Scientist: The target is a glycosyl transferase family 2 protein from Winogradskyella sediminis.

Target sequence: MHVGLIIVFNHFKDSQLKSDFITSLKALHNIKICLVCNSNDDIVLEQLNEIAYHGDHIAVVSTKRTKSTSSAVKAGARYVYNHYNLKYVGYIADFSSLESFEFVKKFESHQQTIITLIKEEIAAKKVKQTYYQSLFSIPKHLDKVLAMSQKIS

Starting minibinder: MASKKEKKLRKIRKLAKSNVRILYRAMLRAIPKGDKKALRKARRKERKLLREAERKPDKKFWEGLKKLIEKVKDPRAKAIGERNYKRVLKLMKE

The predicted pose of the binder on its target:
């Protein structure tokens, strides 16, 4: 309900987004999604706009030219914090990775566990208190959650 | 009011912002990087149109945007702009 998801799309060559990934994003109705076009390529921007047109919870941000990954994530974060009342915002800094579809599915499956971990990190004052205090890397926190599960076995 | 009319307006806003962004990306690429005055002017116009797209993407706004799209030389950007205009016309009829 108060959760956001930022996905940064850097250089996007001639591939189309897979329909399964698009369907997964559309199904996440309880999460505010921000797709960040970190490219000057109009094809990438249009593909993201098409996804957002069909998903009421999906917005698009454009950096207008390629910026650093950190700047692109911050552009997404500024958008979601200015347009929604969110407590937790996870990001995938580079969609062009082969694992981005699995990260979205795993995030959905482990969402409560990740948020509990983030709450603990905030309470331990391990995260600087700013308007970005709940901005976290989904791949990194999935790694933490899965490592905790493997230690038990 | 919060359901059908609000959803329709959000779709029209998304289409309007999409066209403004695509149009001005093509325009910005055509301006020499050394011409800082022309770049600032183009960016200022884009920001104004993005604000109008959020505030009042009415028929007058879309007719103005259509005229700008017709001047775009990139055939892919032009086709996207025309598709979005057709979508808005359909939404306004509903």
């Amino acid at each position: 309900m108060h959760v956001g998801l930022i996905i940064v799309f850097n250089h996007f060559k001639d591939s189309q987004l897979k329909s399964d990934f698009i369907t997964s994003l559309k199904a996440l109705h309880n999460i505010k999604i921000c797709l960040v076009c970190n490219s000057n390529d109009d094809i990438v921007l249009e593909q993201l706009n098409e996804i957002a047109y069909h998903g009421d919870h999906i917005a698009v941000v454009s950096t207008k030219r390629t910026k650093s990954t950190s700047s692109a994530v911050k552009a997404g974060a500024r958008y979601v914090y200015n347009h929604y009342n969110l407590k937790y915002v996870g990001y995938i800094a580079d969609f062009s990775s082969l694992e981005s579809f699995e990260f979205v599915k795993k995030f959905e499956s482990h969402q409560q566990t990740i948020i509990t971990l983030i709450k603990e990190e905030i309470a331990a004052k391990k995260v600087k208190q700013t308007y970005y205090q709940s901005l976290f890397s989904i791949p990194k926190h999935l790694d933490k959650v899965l490592a905790m599960s493997q230690k038990i076995s | 009011m919060a359901s059908k009319k609000e959803k329709k307006l959000r779709k029209i806003r998304k289409l309007a912002k999409s066209n403004v962004r695509i149009l001005y990306r093509a325009m910005l690429r055509a301006i020499p990087k050394g011409d800082k005055k022309a770049l600032r002017k183009a960016r200022r116009k884009e920001r104004k149109l993005l604000r109008e797209a959020e505030r009042k993407p009415d028929k007058k706004f879309w007719e103005g945007l259509k005229k700008l799209i017709e001047k775009v030389k990139d055939p892919r950007a032009k086709a996207i702009g025309e598709r979005n205009y057709k979508r808005v016309l359909k939404l306004m009829k509903e």

Every structure and binding effect discussed here is a computational prediction, not a measurement.

What happens if the binder takes S to A at position 18, R to Q at 29 and E to K at 46?

Colleague: The design scores far below the starting parent and has no reliable pose. In the parent, binder S18 hydrogen-bonds to target N49, while binder R29 and E46 form salt bridges with target D42 and K64. Alanine lacks the hydroxyl, glutamine lacks the charge, and lysine sets like charges together. Any could contribute.

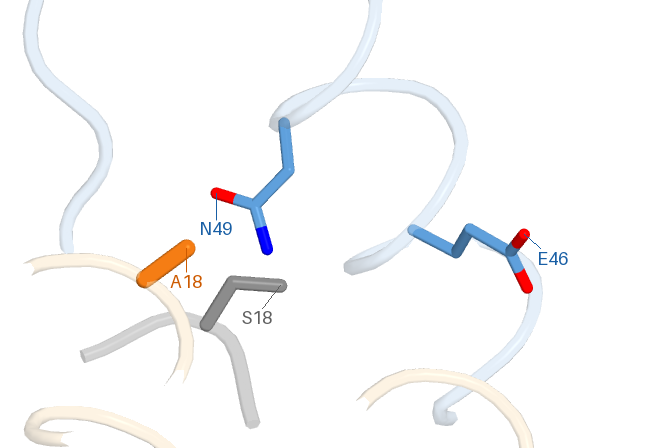
S to A at binder position 18 near target E46 and N49, with the old side chain gray, the new one orange and target residues blue. Here and below, any dashes link polar atoms that lie close in one sampled model; some don't hold up in repeat predictions, and the text doesn't count them.

Scientist: And K to E at 7, R to K at 83 and L to V at 91?

Colleague: It ranks lower, with an uncertain placement. Binder K7 and L91 only graze target D56 and Y53, but R83 in helix 4 pairs with target E46 and E50. Lysine may span those acids less well, though its effect isn't isolated.

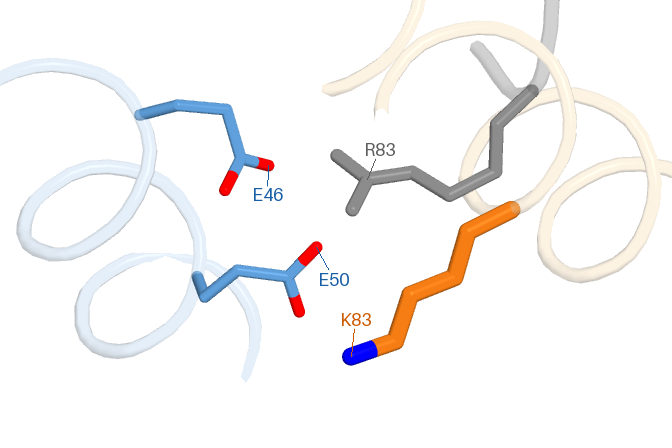
R to K at binder position 83, with target E46 and E50.

Scientist: How about R to L at 25, K to R at 67 and I to V at 80?

Colleague: Binding is predicted to be weaker, and no dependable pose emerges. Binder R25 in helix 1 hydrogen-bonds to target S62 and the backbone of S39 and D41, which leucine's side chain cannot do. Valine shortens binder I80, which rests against target E46. Binder K67 has no steady contact to lose.

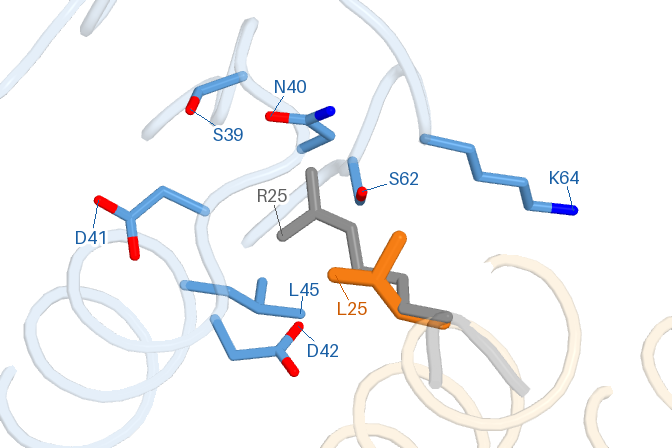
R to L at binder position 25, laid onto the parent's pose, with target S39 to D42, L45 and S62.

Scientist: Take L to A at 15, E to K at 46 and R to L at 76.

Colleague: The predicted effect is strongly negative, and the docking is unclear. In the parent, binder L15 leans on target Y53 and binder R76 on target I43. Both get shorter, while position 46 again puts a positive charge where target K64 has an acidic partner.

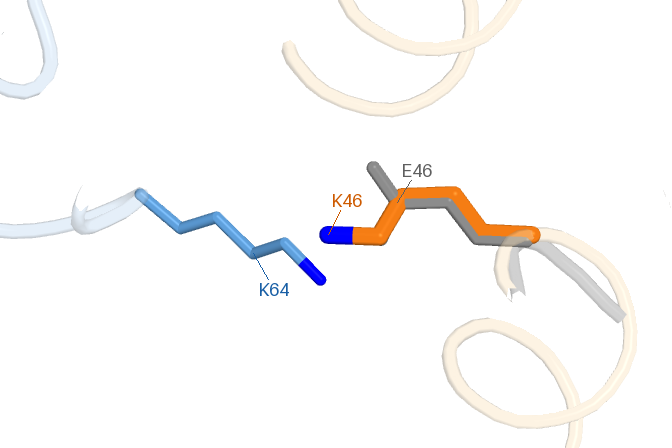
E to K at binder position 46, laid onto the parent's pose, with target K64.

Scientist: What about K to E at 4, K to R at 14 and S to F at 18?

Colleague: That scores below the parent, without a trustworthy pose. Binder K4 has no steady contact, but K14 donates hydrogen bonds to the backbone of target A52, G55 and I58. Arginine's broad tip may fit there poorly, or phenylalanine may crowd target N49.

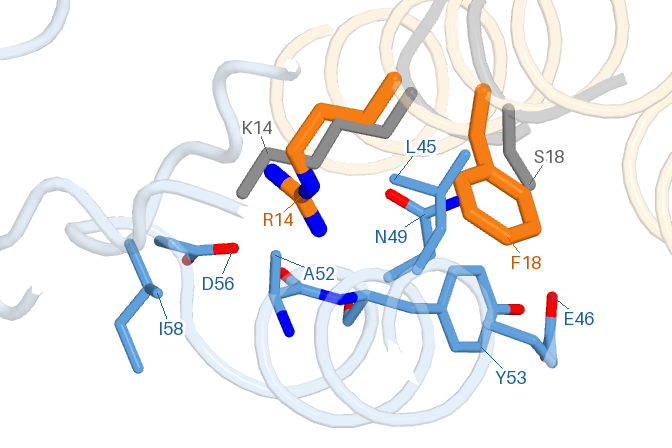
K to R at binder position 14 and S to F at 18, laid onto the parent's pose, with target residues including N49, A52 and I58.

Scientist: Suppose K to E at 14, D to E at 74 and R to E at 76.

Colleague: The set is predicted to be damaging, and its placement is unresolved. Glutamate cannot donate binder K14's hydrogen bonds. Position 74 stays negative beside target D42, and replacing binder R76, which touches target I43, adds another acid nearby.

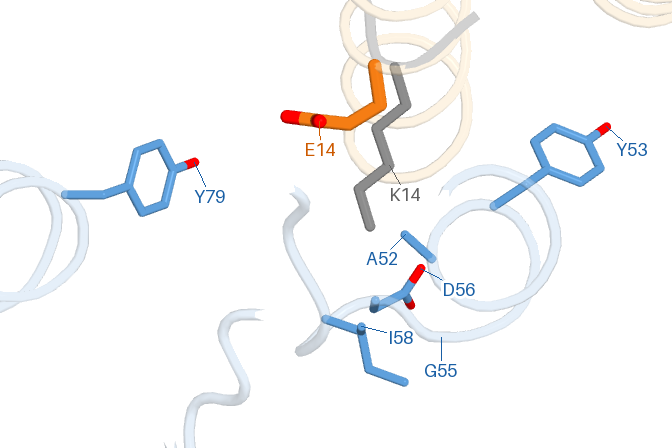
K to E at binder position 14, laid onto the parent's pose, with target residues including A52, G55 and I58.

Scientist: And S to G at 18, R to Q at 25 and L to A at 49?

Colleague: This design is predicted to bind more tightly and becomes the parent. Binder G18 hydrogen-bonds to target N49 through its backbone, where serine had its own bond. Binder Q25 gives up arginine's bonds to the target backbone, keeps target S62 and bonds to D42. Binder position 49 has no steady contact either way.

Elsewhere, binder K14 gains contact with target Y53 as binder R87 loses it, binder L28 meets target K64, and binder R76 pairs with target D41. Smaller side chains may let helix 1 settle better, but no single replacement can take the credit.

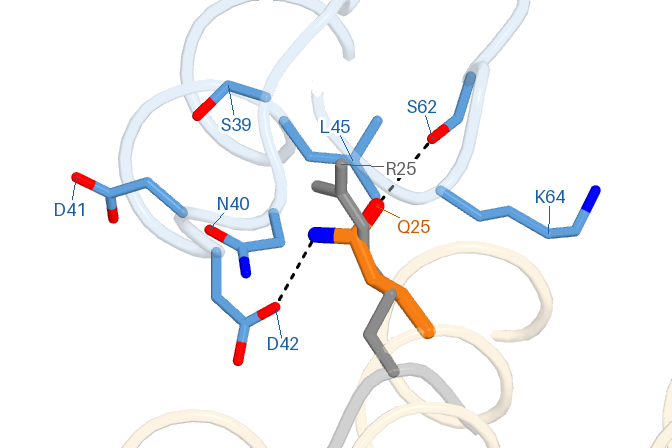
R to Q at binder position 25, with target residues including D42, L45 and S62.

Scientist: From that parent, what do K to I at 11, K to Y at 14 and N to H at 84 do?

Colleague: The design ranks much lower and lacks a convincing pose. Tyrosine removes the amine that binder K14 offers the target backbone. The other replacements alter binder K11, lying against target Y53, and binder N84, hydrogen-bonded to target E46, so the cause may be shared.

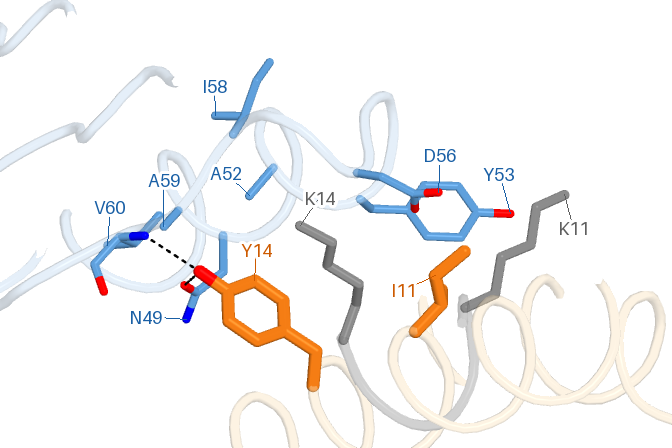
K to Y at binder position 14 and K to I at 11, with target residues including A52, Y53 and I58.

Scientist: What about only R to K at 76?

Colleague: It is predicted to be very damaging, with no settled pose. Binder R76 forms a salt bridge with target D41 and lies against I43. Since lysine keeps the charge, arginine's reach or flat tip probably matters.

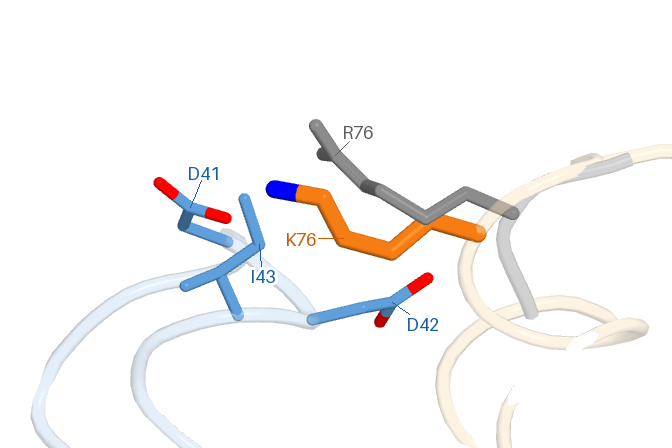
R to K at binder position 76, laid onto the parent's pose, with target D41, D42 and I43.

Scientist: And D to H at 74 alone?

Colleague: That scores far below the parent, and the placement is doubtful. Binder D74 sits in a loop near target D42, so removing its charge might seem helpful. The contacts don't explain the loss, though the ring may suit the loop poorly.

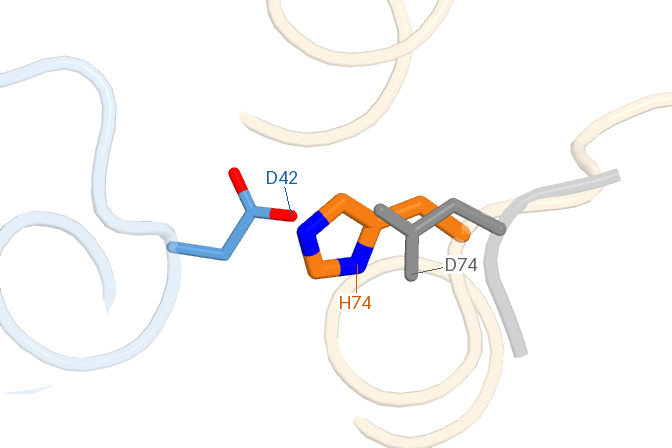
D to H at binder position 74, laid onto the parent's pose, with target D42.

Scientist: How does R to F at 29 fare?

Colleague: The design is predicted to bind more weakly, with no clear pose. Binder R29 forms a salt bridge with target D42 and a hydrogen bond to the backbone of N40. Phenylalanine can make neither, suggesting this site wants a positive donor.

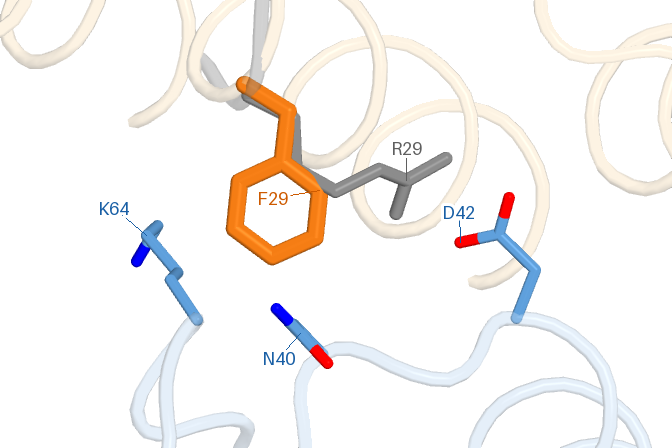
R to F at binder position 29, laid onto the parent's pose, with target N40, D42 and K64.

Scientist: Take E to R at 46, R to I at 83 and R to M at 87.

Colleague: The predicted effect is heavily negative, and the pose is unreliable. Binder E46 pairs with target K64, while binder R83 and R87 pair with target E46 and E50. Reversing the acid and neutralizing the arginines presumably undoes that charge matching.

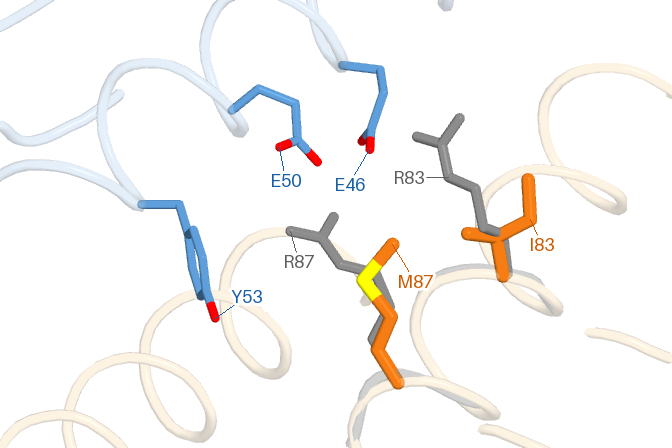
R to M at binder position 87 and R to I at 83, with target E46, E50 and Y53.

Scientist: What about R to M at 21?

Colleague: It scores far above the parent and takes its place. Binder R21 touches target L45 and V60 and hydrogen-bonds to V60's backbone. Methionine drops that bond, keeps both nonpolar contacts and adds target V61. A flexible, uncharged side chain probably suits this hydrophobic patch better. Binder K17 also gains a hydrogen bond to target Y79, while binder R76 loses its bridge to target D41, so that bridge appears dispensable here.

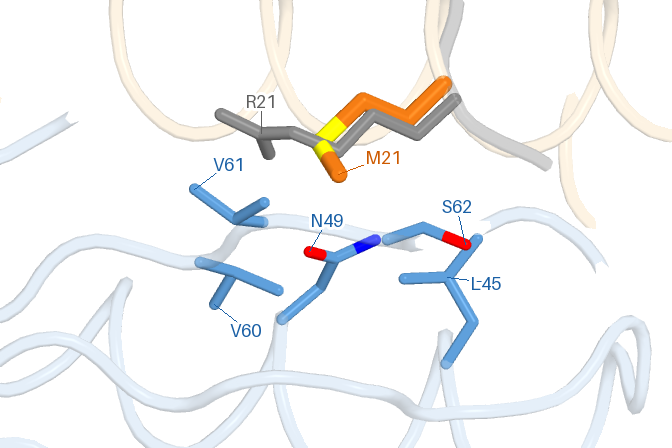
R to M at binder position 21, with target residues including L45, V60 and V61.

Scientist: With M21 in place, what does K to E at 14 do by itself?

Colleague: The design ranks far lower. The binder adopts a different pose, with E14 contacting target S15, Q16 and S19 instead of A52, Y53, G55 and I58. An acid would repel the backbone carbonyls that accept lysine's hydrogen bonds, which suggests K14 anchors the parent's pose.

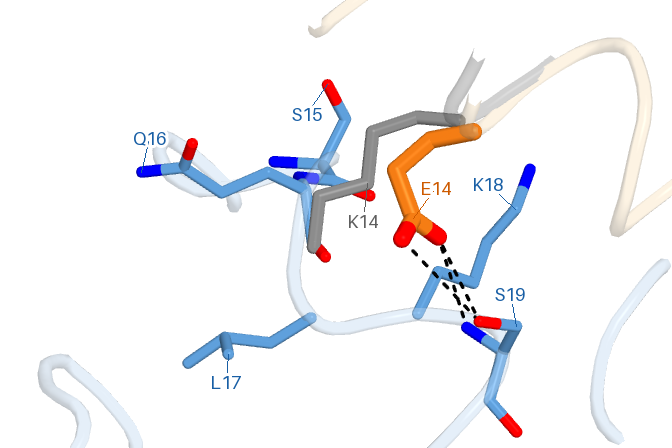
K to E at binder position 14, with the old binder laid onto the new pose beside target S15 to S19.

Scientist: And L to Q at 28, A to F at 77 and I to M at 80?

Colleague: Predicted binding is much weaker. Binder Q28 only brushes target K64, where leucine sits snugly. Binder F77 presses on target D42, which alanine hardly reaches, and M80 keeps the contact with target E46. Hydrogen bonds from binder K17 to target Y79 and binder N84 to target E46 disappear. Covering an acid with a nonpolar ring may be part of the cost.

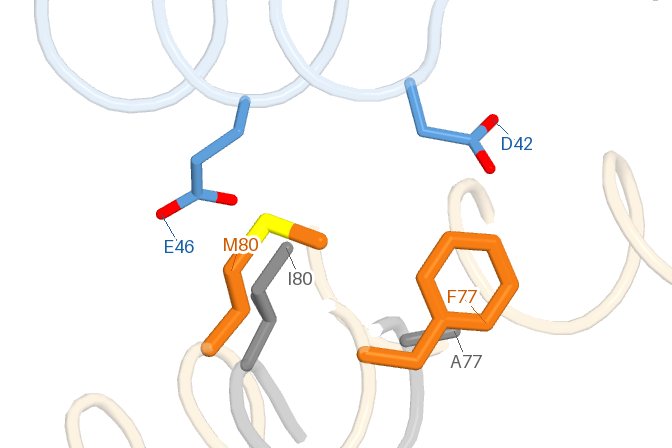
I to M at binder position 80 and A to F at 77, with target D42 and E46.

Scientist: Suppose L to K at 39, D to S at 74 and K to E at 86.

Colleague: The combination is predicted to be advantageous and becomes the parent. Binder positions 39 and 86 have no steady target contact before or after. Binder S74 just skims target D42, without aspartate's like charge, and binder Q25 trades its bond to D42 for contact with target L45. Given histidine's result, position 74 may need to be small as well as neutral, though serine isn't tested alone.

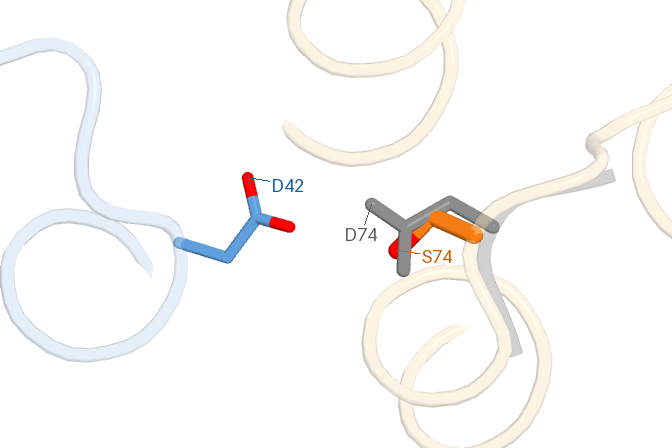
D to S at binder position 74, with target D42.

Scientist: What about K to R at 11, K to R at 14 and I to Y at 22?

Colleague: That scores far below the parent. Binder R11 still rests on target Y53. Binder R14 gains a salt bridge with target D56 and a bond to Y53's backbone, but loses lysine's bonds to G55 and I58. Binder Y22 contacts target D42 and E46, leaving L45, which isoleucine covers.

Binder R76 and R83 gain bridges to target D42 and E50, yet binder M21 leaves target L45, and binder R29 and N84 lose hydrogen bonds to target N40 and E46. The extra charge pairs apparently cannot offset the poorer fit.

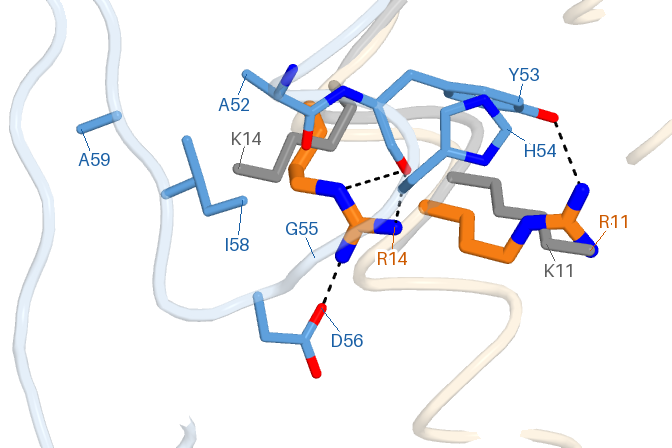
K to R at binder positions 14 and 11, with target A52 to D56, I58 and A59.

Scientist: Which design is best overall?

Colleague: The parent carrying G18, M21, Q25, K39, A49, S74 and E86. It ranks far above the start, and its predicted interface is confident.

Final sequence: MASKKEKKLRKIRKLAKGNVMILYQAMLRAIPKGDKKAKRKARRKERKALREAERKPDKKFWEGLKKLIEKVKSPRAKAIGERNYERVLKLMKE

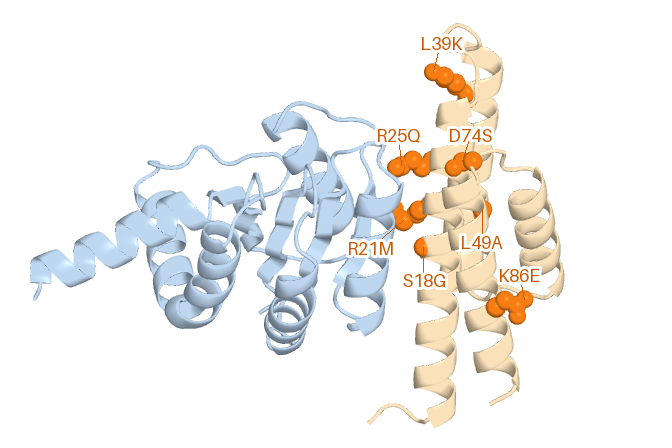
The final complex, with the target pale blue, the binder pale orange and side chains that differ from the start as orange spheres.

Scientist: So what does this target want from a binder?

Colleague: The predictions favor a close-fitting helix 1. That means lysine at binder position 14 for the target backbone at A52, G55 and I58, and methionine at 21 for target L45, V60 and V61. Arginine at binder position 29 serves target N40 and D42, and arginine is also preferred at 76, beside target I43.

Less certainly, since the evidence comes from combined replacements, they favor glycine at binder position 18, glutamine at 25 and serine at 74. The same goes for keeping binder K11 and L15 against target Y53, binder I22 against target L45, binder L28 and E46 at target K64, and binder N84 and R87 facing target E46 and E50.

They disfavor an acid at binder position 14, aromatic rings at 29 or 74, and probably a positive charge at 46. Even swapping arginine and lysine can carry a large predicted cost, so shape seems to matter alongside charge.